Designing a minibinder against ribosomal protein uS8

How can a small helical protein grip a surface that mixes acidic and basic side chains, exposed backbone and nonpolar patches? Every polar group it covers must give up water and may need a new partner. That is the problem posed by this site on small ribosomal subunit protein uS8 from Dehalococcoides mccartyi.

Target sequence: MISDPIADMLTRIRNGVMARHEVVIMPASRMKQYLAKVMKQEGFIAGYEVIGAKPKRQLKIVLRYDEGGASFVSGLERISKPGLRVYVQRGEIPRVYGGLGVAIVSTSKGVMTGSQAWRQGLGGELLCKVW

Starting binder, 72 residues: SQLEEDQEDEKDAYFNVERTKERIRNMQAILREKNASGLRRYMARRALGHYQERLIEVKQEYAEASAAVAAN

Backbone model:
């Protein structure tokens, strides 16, 4: 049993990048798909898809590297955890890695970047930072 | 209703365009910093390229969403 599926996802991505893998695979969930969507939109990963059939669907994430072989993901940090949730107001959303990274927030209107939440006047649960 | 759904889609598309423009401006500002490290400048330039390509896509999505609202 995984007590923090988001932390597990971030660890699998980090390990895959460190090992220079082309893909990482994990059990699918809607939250993981929402996170992958944001990471794709912000250019950290090349793509994602859900594969397999119920009840054991998998989330496949295609890792992204530039021409020099450097990953588009430099780091990932889990912030809000099941045992210690972190909520932020619109004005408390942190700047990540000097502006190069993003905060990902779960809001009443969905999972989005901190800047998206800010522009919509929303706060929420600060899930993670990616840079 | 279909109109309400189309209006929400247009609103989402508008935010995507404005967010992408904001990211472009932020990366350009990093590239203008006098004391940015080589790594910081490299990452900003790479991100700028991504968002410039993304902007083309999100502008098209917004044009399509606006057309859908106008068709009602």
């Amino acid at each position: 049993m995984i007590s923090d599926p988001i932390a597990d996802m971030l660890t699998r991505i980090r390990n895959g990048v460190m090992a220079r893998h082309e893909v990482v695979i994990m059990p699918a969930s809607r939250m993981k798909q929402y996170l992958a969507k944001v990471m794709k939109q912000e250019g950290f990963i090349a793509g994602y898809e859900v594969i397999g059939a119920k009840p054991k669907r998998q989330l496949k994430i295609v890792l992204r590297y530039d021409e020099g072989g450097a990953s588009f993901v430099s780091g990932l940090e889990r912030i809000s955890k099941p045992g210690l949730r972190v909520y932020v107001q619109r004005g408390e959303i942190p700047r990540v890695y000097g502006g190069l990274g993003v905060a990902i927030v779960s809001t009443s209107k969905g999972v989005m970047t901190g800047s998206q939440a800010w522009r919509q006047g929303l706060g929420g649960e600060l899930l993670c930072k990616v840079w | 209703s279909q109109l309400e759904e189309d209006q929400e889609d247009e609103k989402d598309a508008y935010f995507n365009v404005e967010r992408t423009k904001e990211r472009i401006r932020n990366m350009q500002a990093i590239l203008r910093e006098k004391n940015a490290s080589g790594l910081r400048r490299y990452m900003a330039r790479r991100a700028l390229g991504h968002y410039q390509e993304r902007l083309i896509e999100v502008k098209q999505e917004y044009a399509e969403a606006s057309a859908a609202v106008a068709a009602n």

Nothing here comes from an experiment: all structures and effects on binding are a model's predictions. The binder meets the target with helices 1 and 2. Each mutant is made from the current lead, initially the starting design, and compared with it. Residues belong to the binder unless assigned to the target.

1. What does Phe15Gln/Asn26Thr do in helix 1? Prediction: the mutant is predicted to bind more tightly and becomes the current lead. Phe15 rests against target Gln120, whereas Gln15 only grazes target Arg119. Asn26 has no stable partner, and Thr26 brushes target Gly99. Elsewhere, Arg23 gains a salt bridge to target Glu42, while Glu22 loses one to target Arg119. Glutamine may suit these polar surroundings better than a phenyl ring, but neither change can be credited alone.

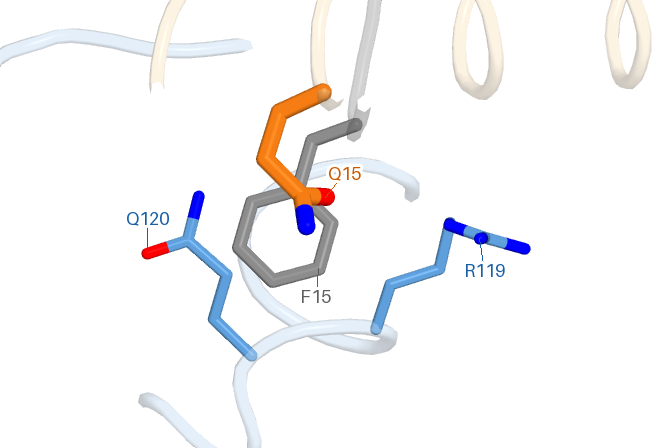
Phe15Gln, with the old side chain in gray, the new one in orange, and target Arg119 and Gln120 in blue. The close-ups each come from a single predicted structure, whose polar contacts are dashed; the discussion ignores those that don't recur across predictions.

2. What follows from Arg46Leu in helix 2? Prediction: computed binding is far weaker, and the current lead stays. Arg46 forms a salt bridge with target Asp66, hydrogen-bonds to the backbone of target Ser71 and lies against target Asp66 and Phe72. With leucine, the binder cannot be placed reliably. A shorter, uncharged side chain can supply neither polar interaction, which suggests that Arg46 is an anchor.

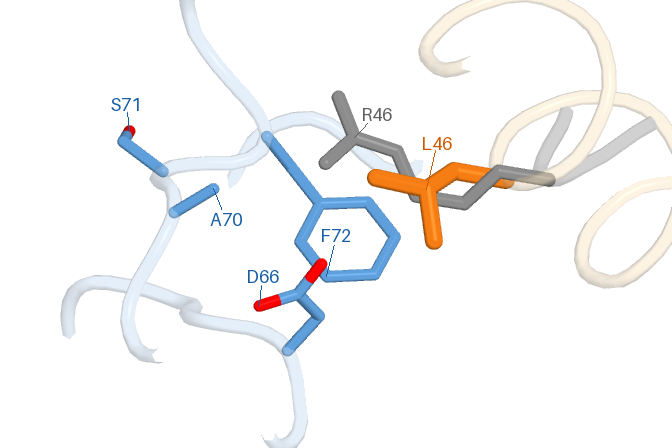
Arg46Leu with target Asp66, Ala70, Ser71 and Phe72.

3. How does Gln15Ser/Tyr51Met, with a change in each helix, fare? Prediction: it is expected to bind much more weakly and is dropped. Ser15 loses the light touch on target Arg119. Met51 still leans on target Glu42 but lacks the hydroxyl for tyrosine's hydrogen bond to it. His50 also loses its hold on target Glu42 and the backbone of target Gln41, although Asn16 and Thr20 now reach that glutamine. The lost hydrogen bonds are a plausible cause, but the two changes are not separated.

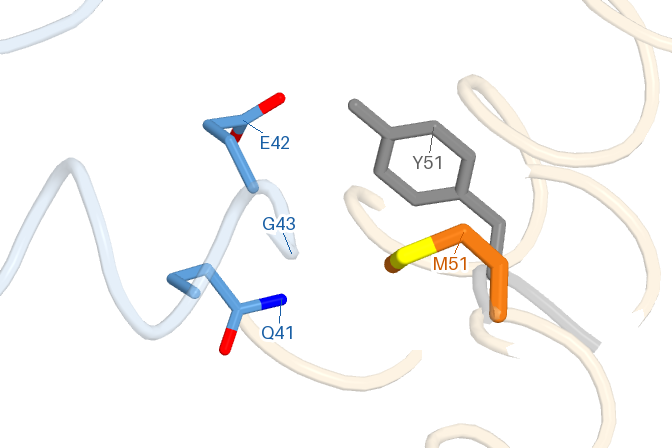
Tyr51Met with target Gln41, Glu42 and Gly43.

4. What about Gln15Thr alone? Prediction: modelled binding is about the same, so Gln15 stays. Threonine skims target Arg119 much as glutamine does, suggesting some freedom among polar side chains here. A new hydrogen bond from Arg19 to target Gln41 and a restored salt bridge from Glu22 to target Arg119 bring no evident benefit.

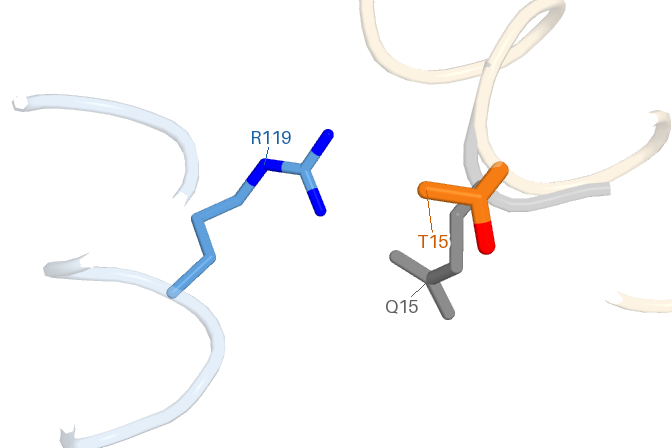
Gln15Thr with target Arg119.

5. What is the effect of Tyr51Trp in helix 2? Prediction: this mutant is predicted to bind more weakly and is set aside. Tryptophan, like methionine, keeps contact with target Glu42 but loses the hydrogen bond. Arg23 also loses its bond to the backbone of target Leu100. Both replacements point to the value of a hydroxyl positioned to meet the carboxylate.

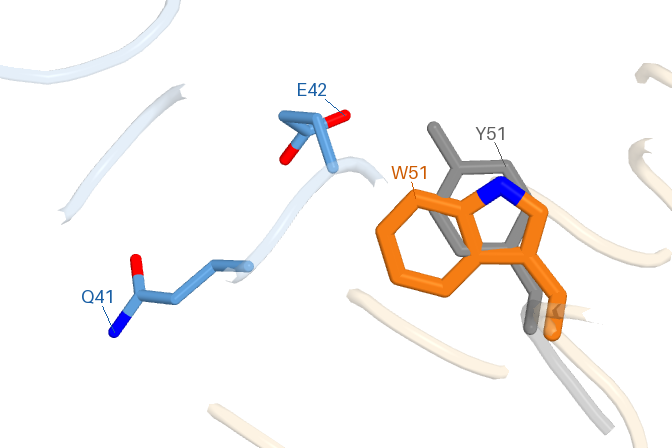
Tyr51Trp with target Gln41 and Glu42.

6. How does Tyr42Glu/Arg46Lys in helix 2 compare? Prediction: computed binding is much weaker, and neither change is kept. Position 42 loses its hydrogen bond to target Asp66, which may repel the incoming glutamate. Lys46 hydrogen-bonds to target Ser74 but makes none of arginine's contacts, and other contacts rearrange across the interface. Positive charge alone may not substitute for arginine's flat, branched tip, though the accompanying change clouds that inference.

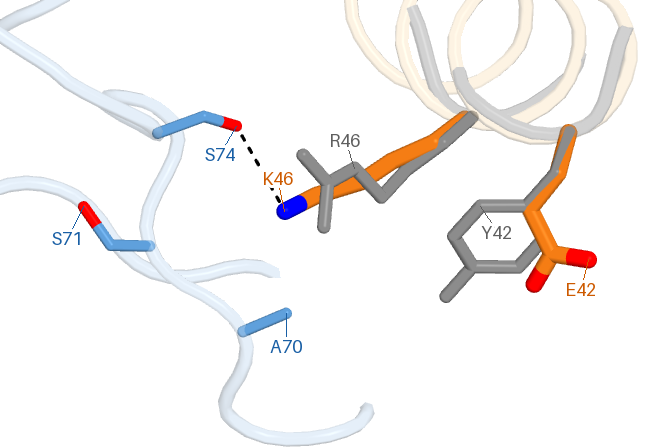
Tyr42Glu/Arg46Lys with target Ala70, Ser71 and Ser74, the old binder superimposed on the new pose.

7. What happens with Arg46Tyr/Arg54Gln, also in helix 2? Prediction: the mutant is expected to bind far more weakly and is discarded. No reliable bound arrangement emerges, so its contacts cannot be described. In the current lead, Arg54 only brushes target Gln41, while Arg46 engages target Asp66, Ser71 and Phe72. Given Arg46Leu, position 46 is the likelier cause.

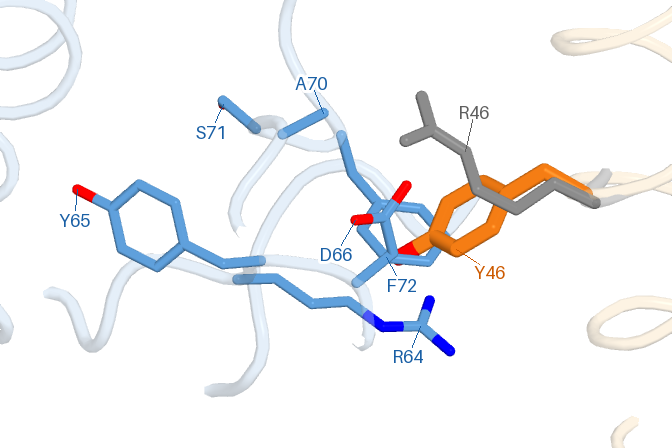
Arg46Tyr superimposed on the earlier design's pose, with target residues including Asp66, Ser71 and Phe72.

8. What does Glu18Leu do in helix 1? Prediction: modelled binding is essentially unchanged, and Glu18 remains. Glutamate hardly reaches target Arg119, whereas leucine settles against it. The added nonpolar contact may merely offset the loss of a weak charge attraction.

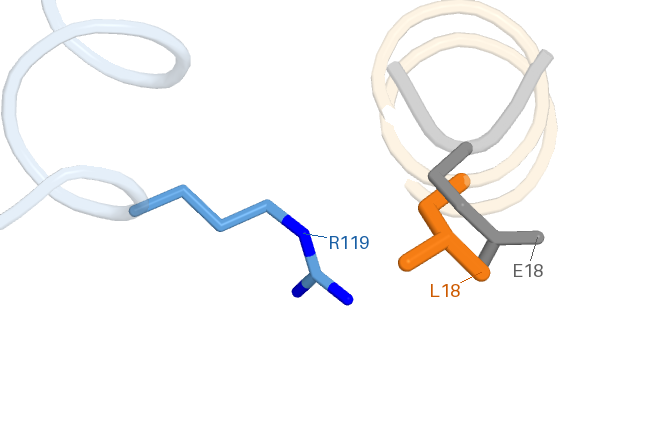
Glu18Leu with target Arg119.

9. How does Glu22Gln/Arg40Gln, which removes a charge from each helix, fare? Prediction: it is predicted to bind more weakly and is not retained. Gln22 loses faint contacts with target Ser115 and Arg119. Arg40 sits near the like charge of target Arg95, yet touches target Gly98 and hydrogen-bonds to its backbone; Gln40 rests on target Leu100 instead. Arg23 also loses its bond to that leucine's backbone. These losses may outweigh any relief from repulsion, though either change could be responsible.

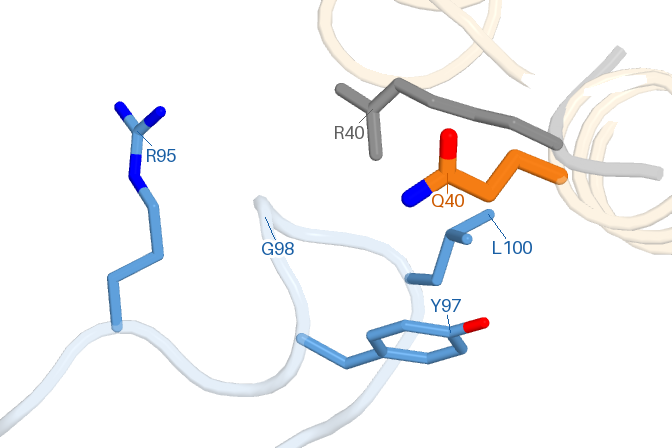
Arg40Gln with target Arg95, Tyr97, Gly98 and Leu100.

10. What comes of Leu39Tyr/Tyr42Leu in helix 2? Prediction: computed binding is weaker, so the current lead stands. Position 39 trades a glancing contact with target Tyr97 for a hydrogen bond to target Ser74. Leu42 cannot reproduce tyrosine's hydrogen bond to target Asp66 and finds no lasting partner. The lost bond may be worth more than the new one, but neither change is tested alone.

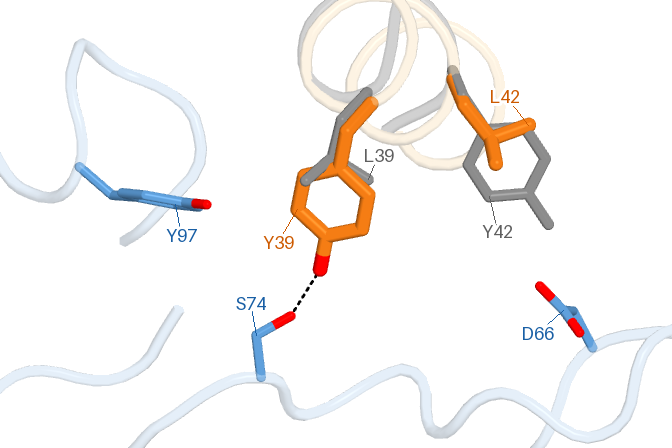
Leu39Tyr/Tyr42Leu with target Asp66, Ser74 and Tyr97.

11. What is the effect of Ile30Phe/Arg40Ala, spanning both helices? Prediction: the mutant is expected to bind more weakly and is dropped. Phe30 extends isoleucine's contact with target Leu100 to target Gly98 and Gly99. Ala40 just reaches target Leu100 and, like Gln40, loses the backbone hydrogen bond to target Gly98. That shared loss suggests a role for Arg40, although both mutants carry a second change.

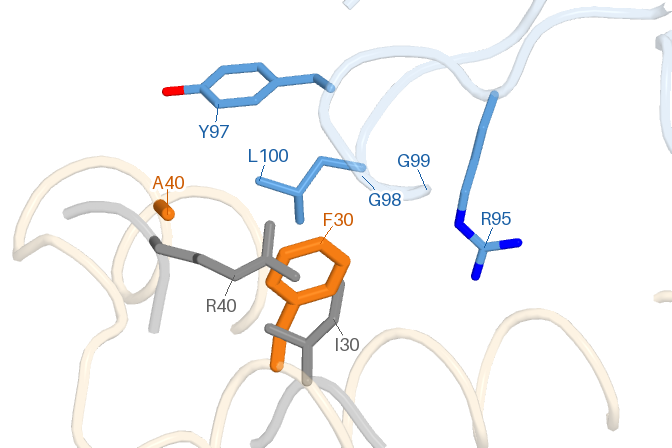
Ile30Phe/Arg40Ala with target Arg95, Tyr97, Gly98, Gly99 and Leu100.

12. How does Tyr42His in helix 2 compare? Prediction: modelled binding is about level, and Tyr42 stays. Histidine preserves the hydrogen bond to target Asp66, while Arg23 loses its salt bridge to target Glu42. Taken with the glutamate and leucine mutants, this suggests that donating a hydrogen bond matters more here than which ring does it.

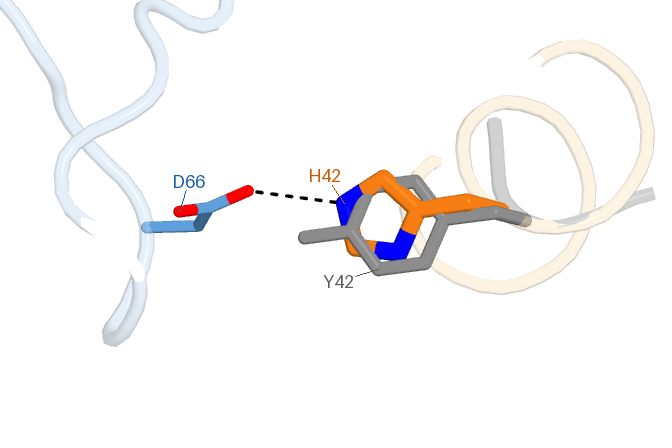
Tyr42His with target Asp66.

13. What follows from Arg19Tyr in helix 1? Prediction: computed binding is stronger, and this mutant becomes the current lead. Arg19 lies against target Gln116 alone. Tyr19 fits against target Glu42, Thr113, Ser115 and Gln116, hydrogen-bonding to the first two. Its rigid ring probably fills the space while presenting a hydroxyl that can both donate and accept. Elsewhere, Glu8 gains a salt bridge to target Lys109 and Gln15 a hydrogen bond to target Arg119, while Arg23 loses its salt bridge to target Glu42.

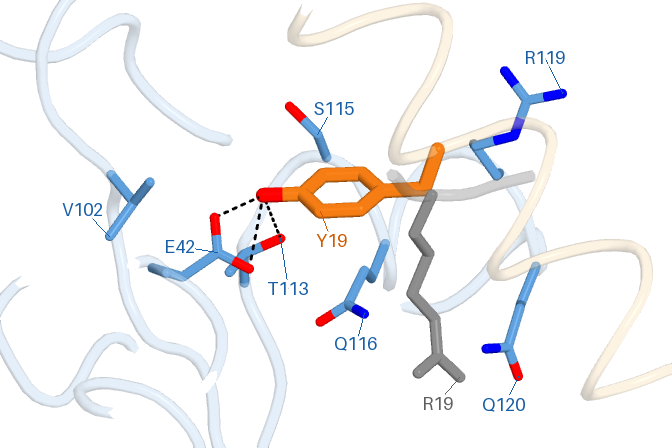
Arg19Tyr with target residues including Glu42, Thr113, Ser115 and Gln116.

14. What does Met43Tyr do in helix 2? Prediction: the mutant is expected to bind about as tightly, so Met43 remains. Both side chains nestle against target Tyr97 and Leu100. This nonpolar patch seems to accept either a flexible chain or an aromatic ring.

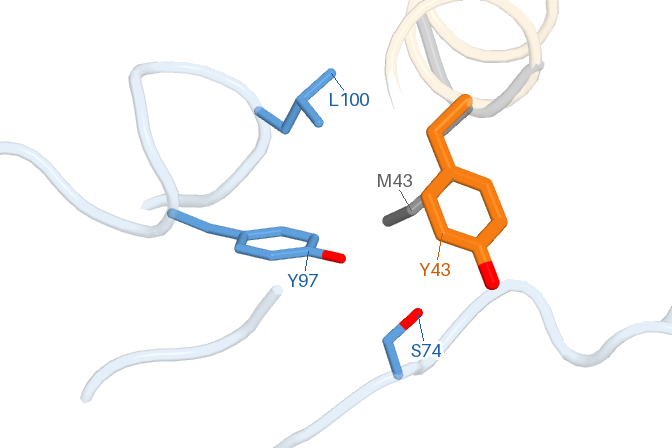
Met43Tyr with target Ser74, Tyr97 and Leu100.

15. What about the neighbouring pair Met43Ile/Ala44Tyr? Prediction: modelled binding is weaker, and both changes are left behind. Ile43 touches target Leu100 but no longer target Tyr97. Tyr44 presses on target Leu100, which alanine only grazes, while Ile30 loses contact with that leucine and Arg40 loses its bond to target Gly98. Isoleucine may lack reach, or tyrosine may crowd the loop; this mutant cannot distinguish the two.

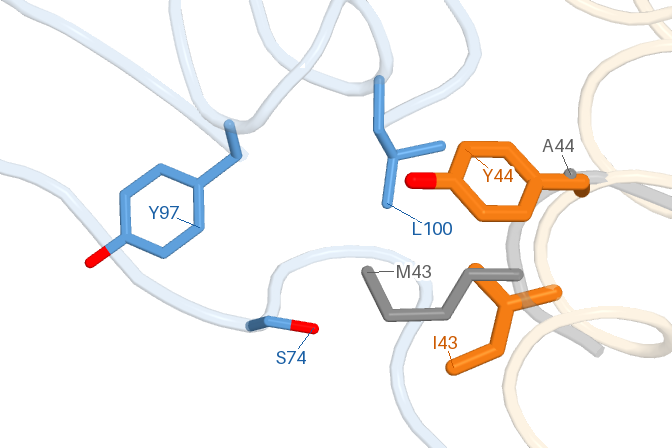
Met43Ile/Ala44Tyr with target Ser74, Tyr97 and Leu100.

16. How does Glu18Ser/Thr26His in helix 1 fare? Prediction: computed binding is much the same, and the current lead is kept. Ser18 turns a faint contact with target Arg119 into a hydrogen bond. His26 rests on target Gly99, as threonine does, and also bonds to its backbone. However, Gln15 and Arg23 lose their respective bonds to those same residues, and Glu8 loses its salt bridge to target Lys109. Gains and losses appear to cancel.

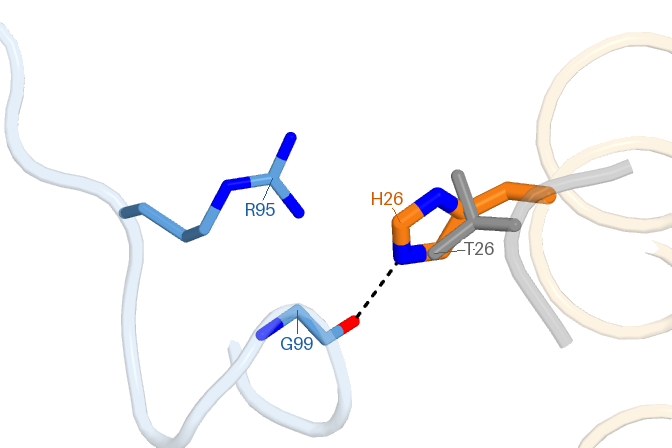
Thr26His with target Arg95 and Gly99.

17. What happens with Arg46Asn/His50Leu in helix 2? Prediction: the mutant is predicted to bind far more weakly and is discarded. Asn46 still touches target Phe72 but loses the polar links to target Asp66 and Ser71. His50 hydrogen-bonds to the backbone of target Gln41 and Gly43; leucine cannot, and lies against target Arg64 and Phe72 instead. Tyr51 also stops leaning on target Glu42. The result fits the other Arg46 replacements, leaving the share due to His50Leu unknown.

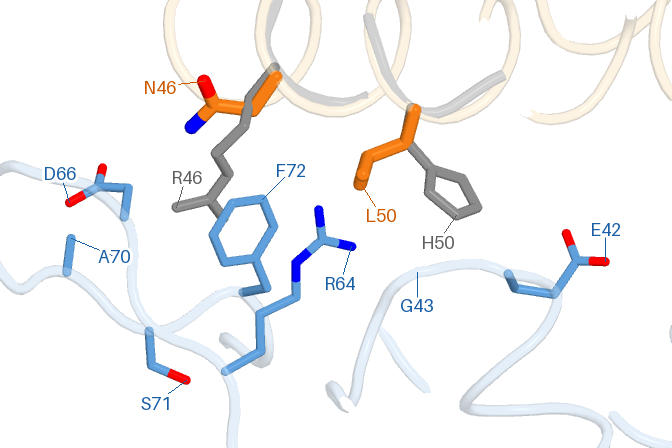
Arg46Asn/His50Leu with target residues including Glu42, Gly43, Arg64, Asp66 and Phe72.

18. What is the effect of Asp9Arg, a charge reversal in helix 1? Prediction: modelled binding is about the same, and Asp9 stays. Neither side chain makes lasting contact with the target, which probably explains the tolerance. Asp12 gains a salt bridge to target Lys109 without evident benefit.

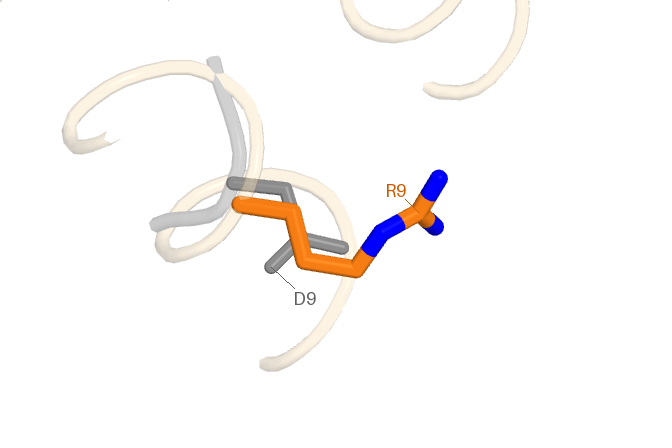
Asp9Arg, with no target residue near enough to be drawn.

The best design is mutant 13, which carries Phe15Gln/Arg19Tyr/Asn26Thr. It is predicted to bind far more tightly than the starting design, and its interface is modelled with confidence.

Final sequence: SQLEEDQEDEKDAYQNVEYTKERIRTMQAILREKNASGLRRYMARRALGHYQERLIEVKQEYAEASAAVAAN

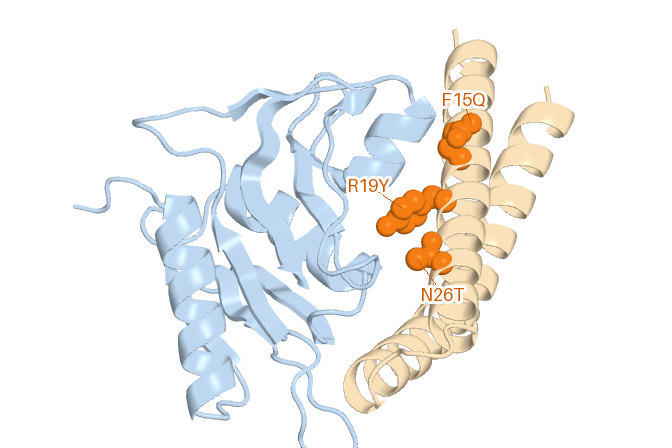
The final complex, with the target in pale blue, the binder in pale orange and the side chains that differ from the start as orange spheres.

What does this target want from a binder? The predictions most clearly favor arginine at position 46, joining target Asp66, Ser71 and Phe72. They also favor tyrosines at 19 and 51, both hydrogen-bonded to target Glu42. With less certainty, since the evidence comes largely from paired changes, they favor a donor such as tyrosine or histidine at 42 for target Asp66, Arg40 and His50 for exposed target backbone, and Gln15 together with Thr26. Around target Leu100, the best design uses nonpolar Met27 and Ile30, backbone hydrogen bonds from Arg23, and a side chain at 43 that also reaches target Tyr97, as methionine and tyrosine both do.

The predictions argue against replacing Arg46, removing the Tyr51 hydroxyl, or giving up helix 2's hydrogen bonds for nonpolar contact alone. Extra contacts with target Arg119 or Lys109 are not by themselves a sign of stronger predicted binding.